# Designing a minibinder for a DUF5753 domain-containing protein

The target is a DUF5753 domain-containing protein from the Terrabacteria group.

Target sequence: MASLSSLFVAGPGGVMTDEVGVVTGDLELCTELSDDGKLRASVRYEGAEEWYAITGAACSLADPRDHEPVHSLLLALLNRPDG

Starting binder: SKEEKKKKREAWKEWNELLAEALELVLEFRRKKDIDELSDEDVEELKDYFEEVLKKMMKVFGKISGDENYEEQDEEVEEEAMEAIDKILENRKS

Predicted structure:
């Protein structure tokens, strides 16, 4: 089980989550890669305790070396600091 | 409004499908690299298709956000996303 996390800013369109719908603003992205190669992505408000599953952001990696690049890809797609 | 919520749900569904496609392309880069089946032409073809997927994602995100200026954001996001592809191409088995 491995995890990576990064801070980012979601724009007005936000990030869709399973638990609470769309979240916006200053957020933290966490991706977790389980031993069977399943990757899950979650988000929380910066500094908060509660994590929300990002809707649809799951995949299976055949090679754990791809965890970091996939994390970076998700971050690039979600990060909208200019609004 | 009920109509606006329906349109946003449909846009998010489309975005999620495109995300899955983008992730599959990243895995394709890795798989072909591992068996030394990536020619320069293969890399270019896959990057071109990946860019097409990214452009579609940004257009859909514009629908979600209602932001008409997303074209500027698209270029920056594309550059950052292509860096992820380059990182995969740079990563070696270890």
């Amino acid at each position: 089980m491995a995890s990576l996390s990064s801070l980012f800013v979601a724009g007005p369109g936000g990030v869709m989550t399973d638990e609470v719908g769309v979240v916006t603003g200053d957020l933290e992205l966490c991706t977790e890669l389980s031993d069977d190669g399943k990757l899950r992505a979650s988000v929380r408000y910066e500094g908060a305790e509660e994590w929300y599953a990002i809707t649809g952001a799951a995949c299976s990696l055949a090679d754990p070396r791809d965890h970091e690049p996939v994390h970076s890809l998700l971050l690039a797609l979600l990060n909208r600091p200019d609004g | 409004s009920k109509e606006e919520k329906k349109k946003k749900r449909e846009a998010w569904k489309e975005w999620n499908e495109l995300l899955a496609e983008a992730l599959e392309l990243v895995l394709e880069f890795r798989r072909k690299k591992d068996i030394d089946e990536l020619s320069d032409e293969d890399v270019e073809e896959l990057k071109d298709y990946f860019e097409e997927v990214l452009k579609k994602m940004m257009k859909v995100f514009g629908k979600i956000s209602g932001d008409e200026n997303y074209e500027e954001q698209d270029e920056e996001v594309e550059e950052e996303a292509m860096e992820a592809i380059d990182k995969i191409l740079e990563n070696r088995k270890s």

All structures and outcomes here are computed predictions, not measurements, and real binding may differ.

## Trial 1

Problem: The first parent, or best design so far, is the starting binder. Its Phe61 rests against target Gly13 and Arg80. What does mutating phenylalanine 61 to leucine do?

Solution: The mutation is predicted to be harmless but no improvement, so Phe61 stays. Leucine only grazes target Leu77 and Arg80, suggesting that the ring is not essential.

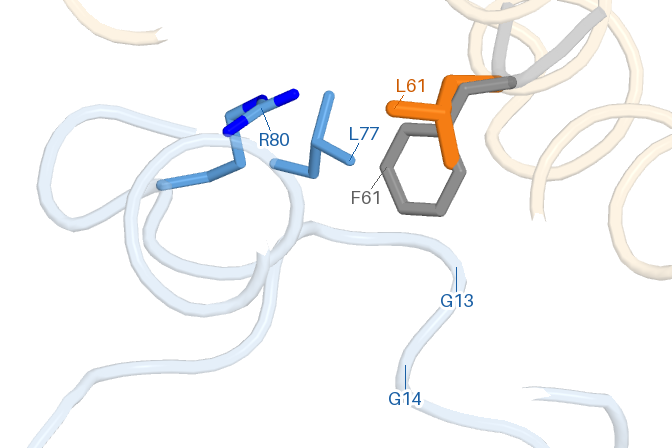
Phenylalanine 61 (gray) to leucine (orange), with target Gly13, Gly14, Leu77 and Arg80 in blue. The close-ups each come from a single predicted structure, whose polar contacts are dashed; the description keeps to bonds found in a majority of the models.

## Trial 2

Problem: Binder Asn16, in helix 1, touches target Thr55. How does asparagine 16 to isoleucine fare?

Solution: It is predicted to be helpful, and Ile16 joins the parent. Isoleucine still meets Thr55 and may suit its methyl group better than an amide does. Elsewhere, binder Phe61 reaches target Gly83, and binder Gln73 engages target Arg80 and Asp82.

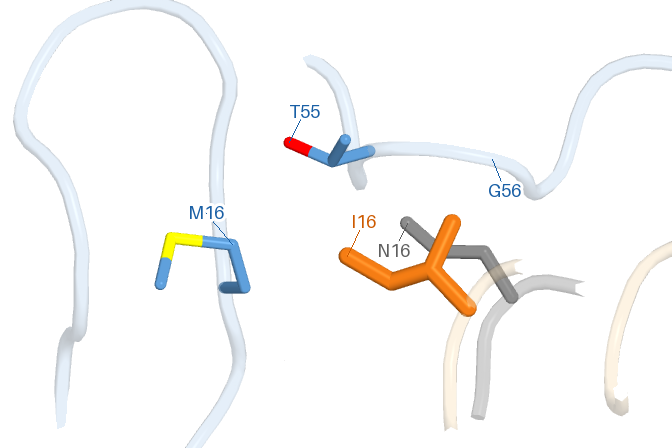
Asparagine 16 to isoleucine, beside target Met16, Thr55 and Gly56.

## Trial 3

Problem: Binder Ala22, in helix 1, has no consistent target contact. What follows from alanine 22 to leucine?

Solution: A helpful effect is predicted, so Leu22 is carried forward. The longer side chain reaches target Leu73, probably burying more hydrophobic surface.

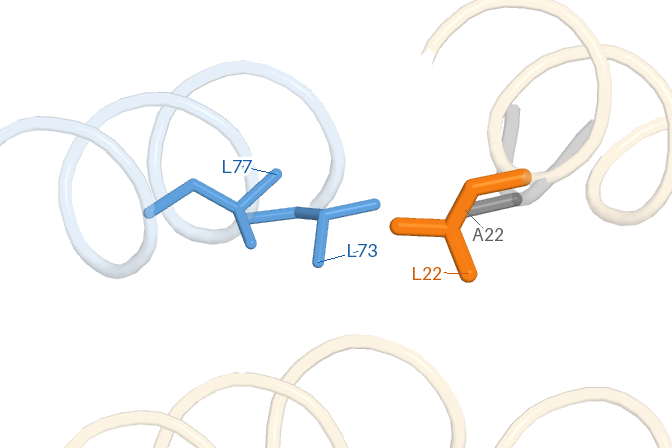
Alanine 22 to leucine, with target Leu73 and Leu77.

## Trial 4

Problem: In helix 3, binder Val77 lies against target Ala76 and Leu77. What about valine 77 to glutamate?

Solution: This is predicted to be very harmful, and Val77 remains. Glutamate contacts target Arg80 instead, without a salt bridge. A carboxylate likely suits the nonpolar patch poorly.

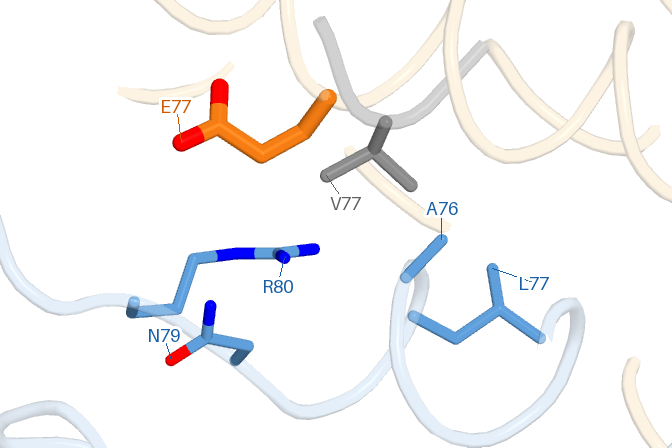
Valine 77 to glutamate, near target Ala76, Leu77 and Arg80.

## Trial 5

Problem: Binder Ala84, in helix 3, sits against target Pro69 and Leu73. What is the effect of alanine 84 to tyrosine?

Solution: The parent keeps alanine, as tyrosine is predicted to be strongly harmful. It retains both contacts and adds target Ser72, but distant contacts with target Asp82 and Gly83 are lost. The ring may wedge the helices apart.

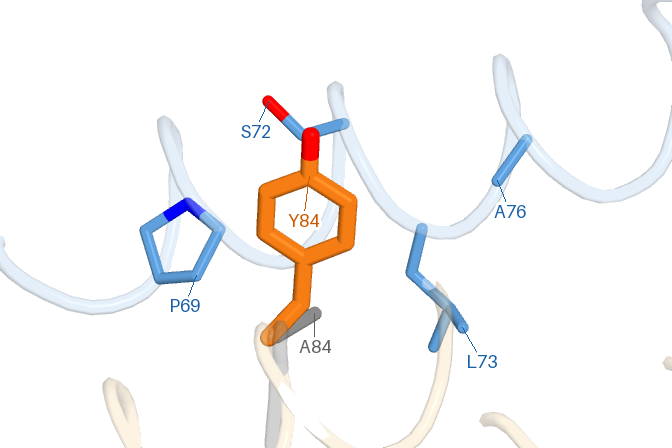
Alanine 84 to tyrosine, with target Pro69, Ser72 and Leu73.

## Trial 6

Problem: Binder Arg30 touches target Ala62 and forms salt bridges with target Asp63 and Asp66, close to the target's like-charged Arg65. How does arginine 30 to phenylalanine turn out?

Solution: It is predicted to be harmful and is dropped. Phenylalanine finds no lasting partner. Losing the salt bridges probably outweighs any relief from repulsion, even though binder Arg92 now pairs with Asp66.

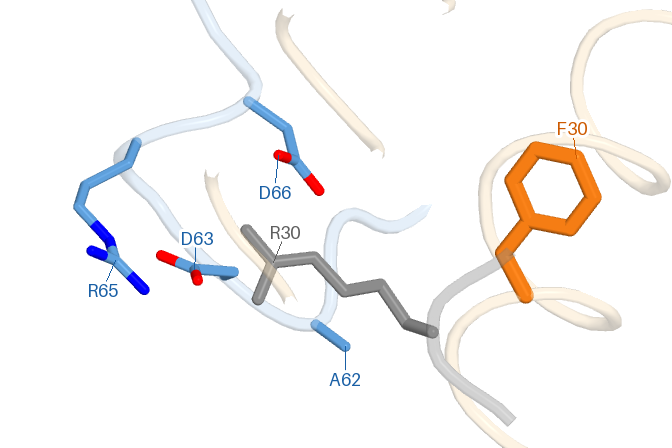
Arginine 30 to phenylalanine, near target Asp63, Arg65 and Asp66.

## Trial 7

Problem: Binder Leu22 leans on target Leu73. What happens on changing leucine 22 to arginine?

Solution: The change is predicted to be severely harmful, so Leu22 stays. The binder can no longer be placed reliably, leaving its contacts unknown. A charge beside the hydrophobic Leu73 is a plausible cause.

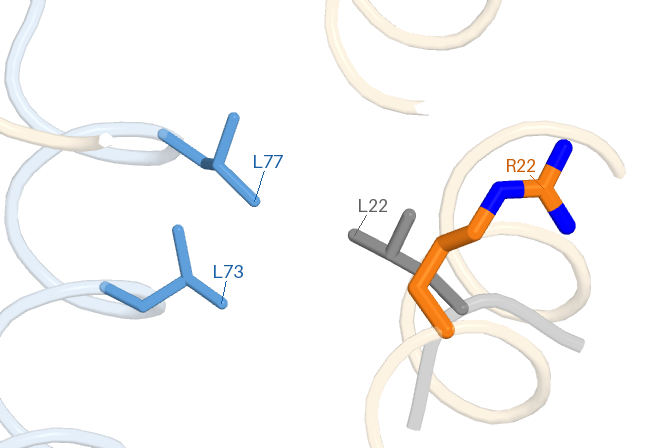
Leucine 22 to arginine, with target Leu73 and Leu77.

## Trial 8

Problem: Binder Leu54, in helix 2, just brushes target Leu77. What does leucine 54 to glutamate do?

Solution: Predicted to be very harmful, it is discarded. Glutamate holds no target contact, and the binder shifts, taking its Trp12 off target Gly14 and Val22 and its Ile16 off target Thr55. Leu54 may support the binder's own hydrophobic core.

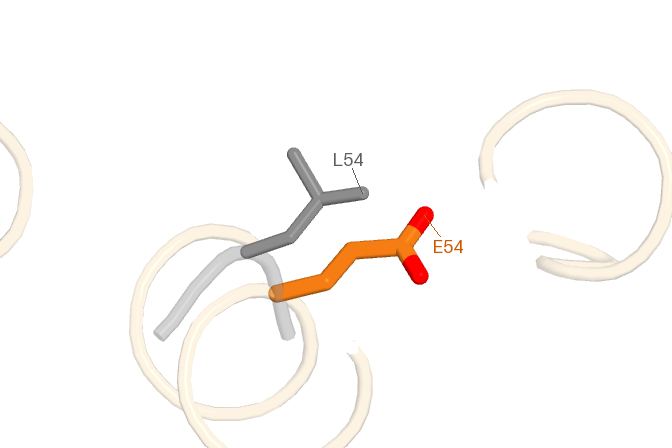
Leucine 54 to glutamate, with the old binder overlaid on the new pose and no target residue near enough to draw.

## Trial 9

Problem: Binder Phe61 now contacts target Gly13, Arg80 and Gly83. How does phenylalanine 61 to methionine compare?

Solution: Methionine is predicted to be harmful, and the parent stands. Of those partners it keeps only Gly13. Since leucine was tolerated in an earlier parent, a ring or branched chain may sit better beside Arg80 than a flexible, unbranched one.

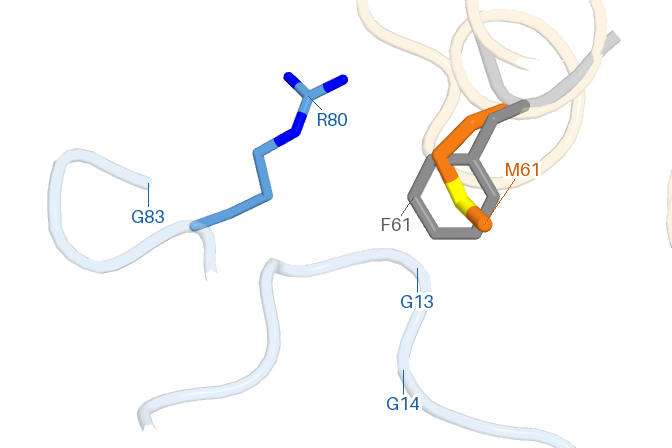
Phenylalanine 61 to methionine, with target Gly13, Arg80 and Gly83.

## Trial 10

Problem: Binder Glu80, in helix 3, touches target Ala76. What comes of glutamate 80 to phenylalanine?

Solution: The predicted effect is harmful, so Glu80 is retained. The ring only skims Ala76, and contacts elsewhere with target Ala62, Asp82 and Gly83 disappear. There may be no pocket here to bury it.

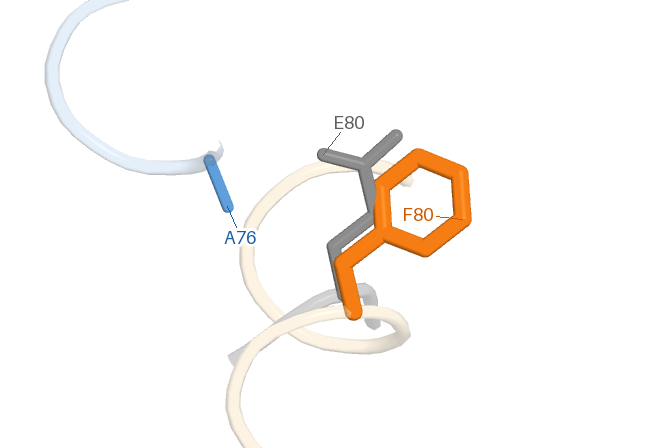
Glutamate 80 to phenylalanine, beside target Ala76.

## Trial 11

Problem: Binder Gln73 lies against target Arg80 and hydrogen-bonds to the backbone of target Asp82. What about glutamine 73 to methionine?

Solution: This mutation is predicted to be highly harmful and is rejected. Methionine loses both contacts, although binder Tyr70 picks up Arg80. The likely cause is that its side chain, though similar in size, cannot donate a hydrogen bond.

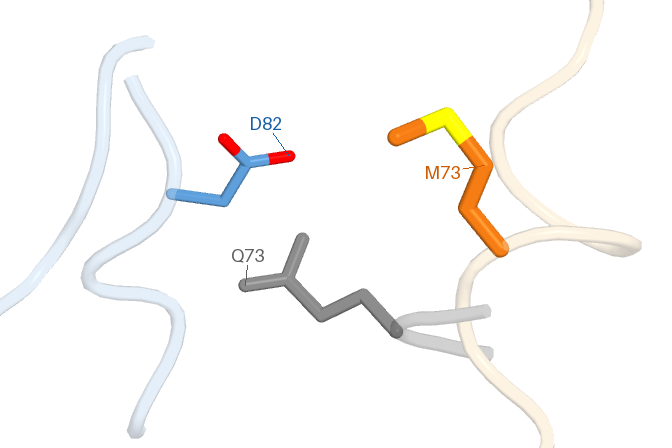
Glutamine 73 to methionine near target Asp82, with the old binder overlaid on the new pose.

## Trial 12

Problem: Binder Leu19, in helix 1, nestles against Gly56 and Ala57 in a target loop. How does leucine 19 to phenylalanine fare?

Solution: Leu19 stays, because the swap is predicted to be harmful. The ring meets target Leu73, Leu74 and Leu77 instead, and the binder moves, rearranging its Trp12 contacts and separating its Ile16 from target Thr55. The new packing apparently fails to repay that disruption.

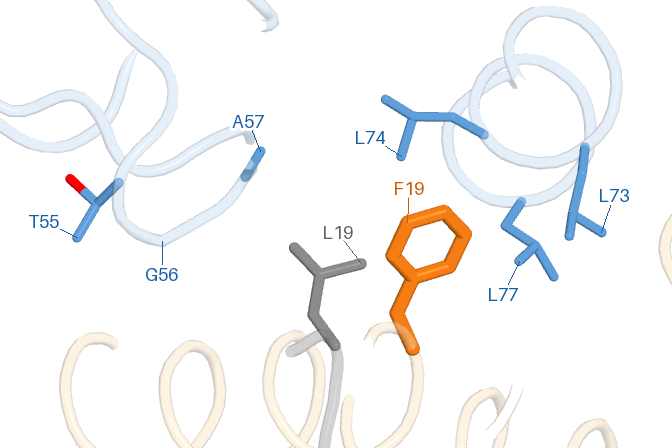
Leucine 19 to phenylalanine, among target Gly56, Ala57, Leu73, Leu74 and Leu77.

## Trial 13

Problem: Binder Ala84 touches target Pro69 and Leu73. What does alanine 84 to valine bring?

Solution: Even this modest enlargement is predicted to be very harmful, and it is not kept. Valine contacts target Ser72 and Leu73 but loses Pro69. Together with tyrosine, it suggests room for only a small residue.

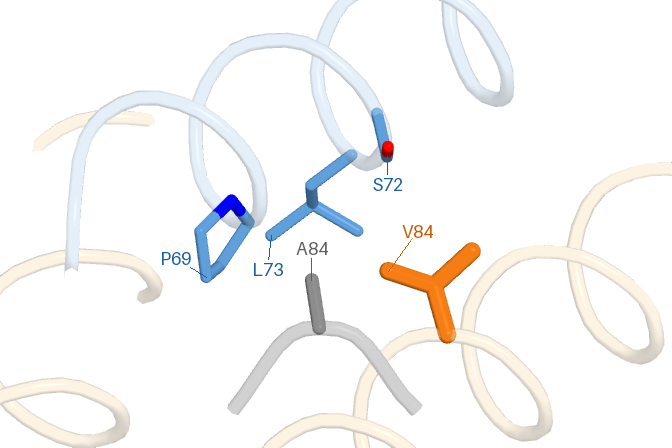
Alanine 84 to valine, with target Pro69, Ser72 and Leu73.

## Trial 14

Problem: Binder Leu19 rests on target Gly56 and Ala57. What results from leucine 19 to valine?

Solution: Valine is predicted to be strongly harmful, leaving the parent unchanged. It touches target Leu77 instead of the loop, and binder Leu23 also loses Ala57. Both replacements give up these loop contacts, so leucine's shape probably matters beyond its hydrophobicity.

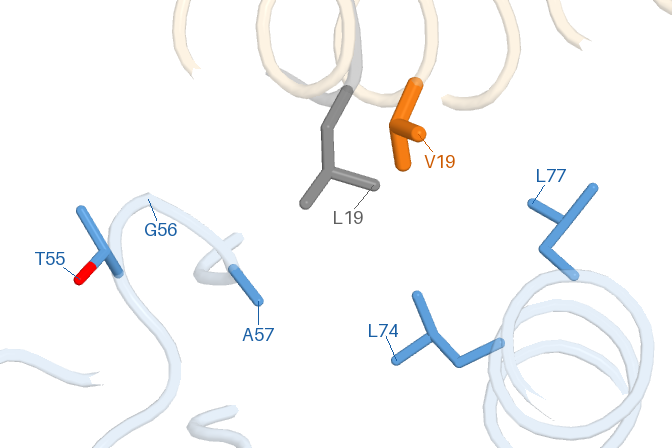
Leucine 19 to valine, near target Gly56, Ala57 and Leu77.

## Trial 15

Problem: Binder Ile16 contacts target Thr55. How does isoleucine 16 to glutamine compare?

Solution: A very harmful effect is predicted, and Ile16 remains. Glutamine touches target Thr55 and Gly56, but contacts elsewhere with target Gly13 and Val22 vanish. With both amides trailing isoleucine, this site seems to prefer a nonpolar side chain.

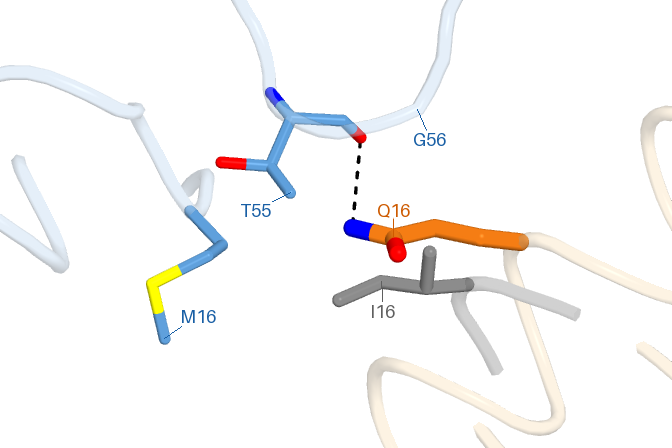
Isoleucine 16 to glutamine, beside target Met16, Thr55 and Gly56.

## Trial 16

Problem: Binder Met58, in helix 2, makes glancing contact with target Arg80. What does methionine 58 to alanine do?

Solution: It is predicted to be highly harmful and is set aside. Alanine has no stable target contact, and binder Phe50 loses target Leu73. The contacts hardly explain so large an effect; methionine may help hold the binder's helices together.

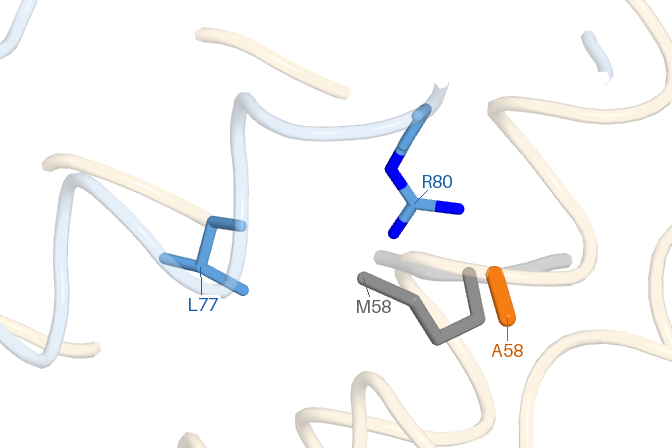
Methionine 58 to alanine, with target Leu77 and Arg80.

## Trial 17

Problem: Binder Arg30 touches target Ala62 and pairs with target Asp63 and Asp66. What follows from arginine 30 to histidine?

Solution: Histidine is predicted to be harmless, though without a gain, so Arg30 stays. It touches Ala62 and hydrogen-bonds to Asp66. A polar link, which phenylalanine cannot supply, may be enough here.

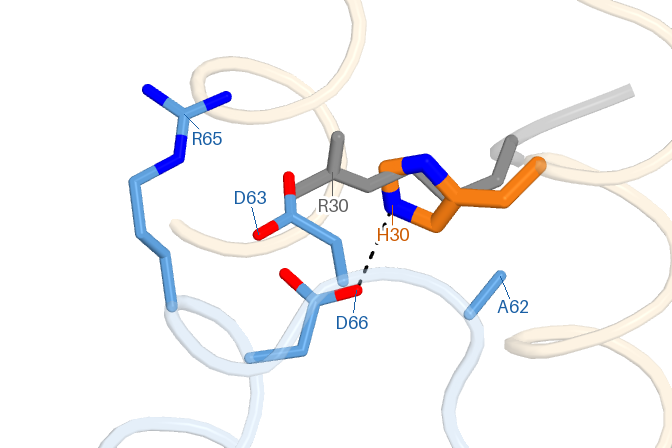
Arginine 30 to histidine, near target Ala62, Asp63 and Asp66.

## Trial 18

Problem: Lys33, in a binder loop, has no regular partner on the target. What about lysine 33 to valine?

Solution: The mutation is predicted to be harmless but no better, and is not adopted. Valine also stays clear of the target, which probably explains the tolerance, although binder Arg30 loses its salt bridge to target Asp63.

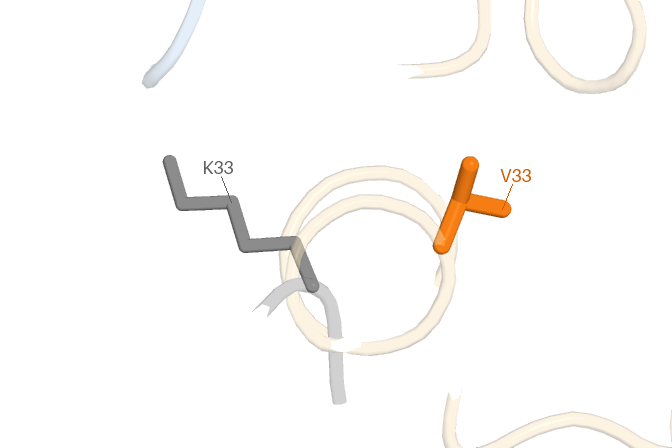
Lysine 33 to valine, with the old binder overlaid on the new pose and no target residue near enough to draw.

## Trial 19

Problem: Binder Asn91, in helix 3, hydrogen-bonds with target Arg65 and Asp66. How does asparagine 91 to leucine turn out?

Solution: Leucine is predicted to be helpful and enters the parent. It lies against both residues without those bonds, while binder Ile85 gains target Leu73 and binder Phe50 loses it. Exposed hydrogen bonds compete with water, so packing and leucine's stronger helix preference may be worth more.

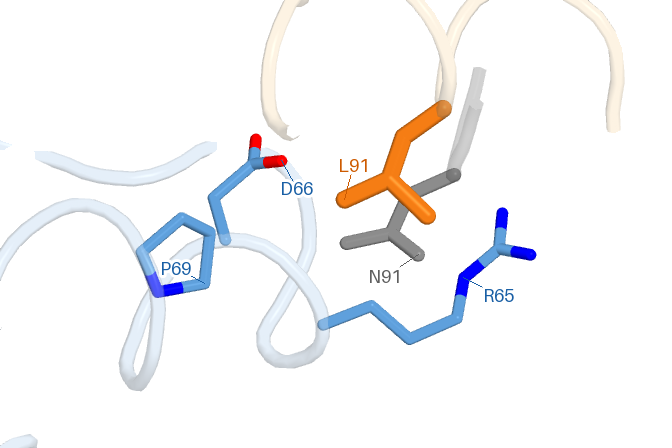
Asparagine 91 to leucine, with target Arg65, Asp66 and Pro69.

## The final design

The best design combines asparagine 16 to isoleucine, alanine 22 to leucine and asparagine 91 to leucine. It is predicted to be far better than the start, with a confidently modelled interface.

Final sequence: SKEEKKKKREAWKEWIELLAELLELVLEFRRKKDIDELSDEDVEELKDYFEEVLKKMMKVFGKISGDENYEEQDEEVEEEAMEAIDKILELRKS

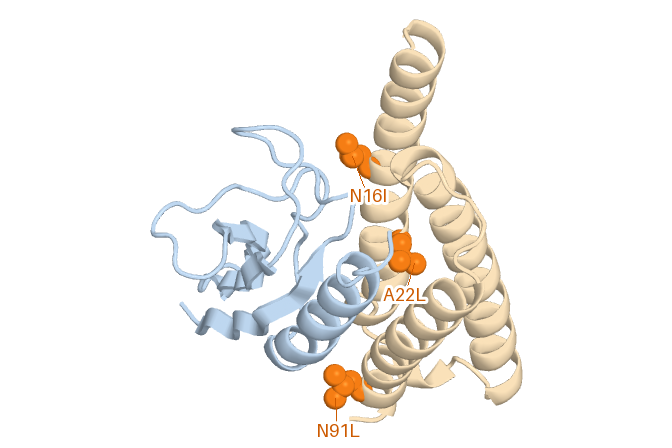
The final complex, with the target pale blue, the binder pale orange and the mutated side chains as orange spheres.

## What this target wants

The predictions favor fitted nonpolar side chains: binder Ile16 and Leu19 on the target loop from Thr55 to Ala57, and binder Leu22, Val77 and a small Ala84 along the target helix bearing Leu73 and Leu77. Leucine suits binder position 91, and phenylalanine or leucine suits 61. Binder Trp12 covers target Gly14 to Met16, though it was never varied.

Polar groups are favored at binder position 73, where glutamine bonds to the backbone of target Asp82, and at 30, where arginine or histidine engages target Asp66.

Within the binder, the predictions argue against charges at 22, 54 and 77, amides at 16, extra bulk at 84, phenylalanine at 30 or 80, methionine at 61 or 73, resizing Leu19 and trimming Met58.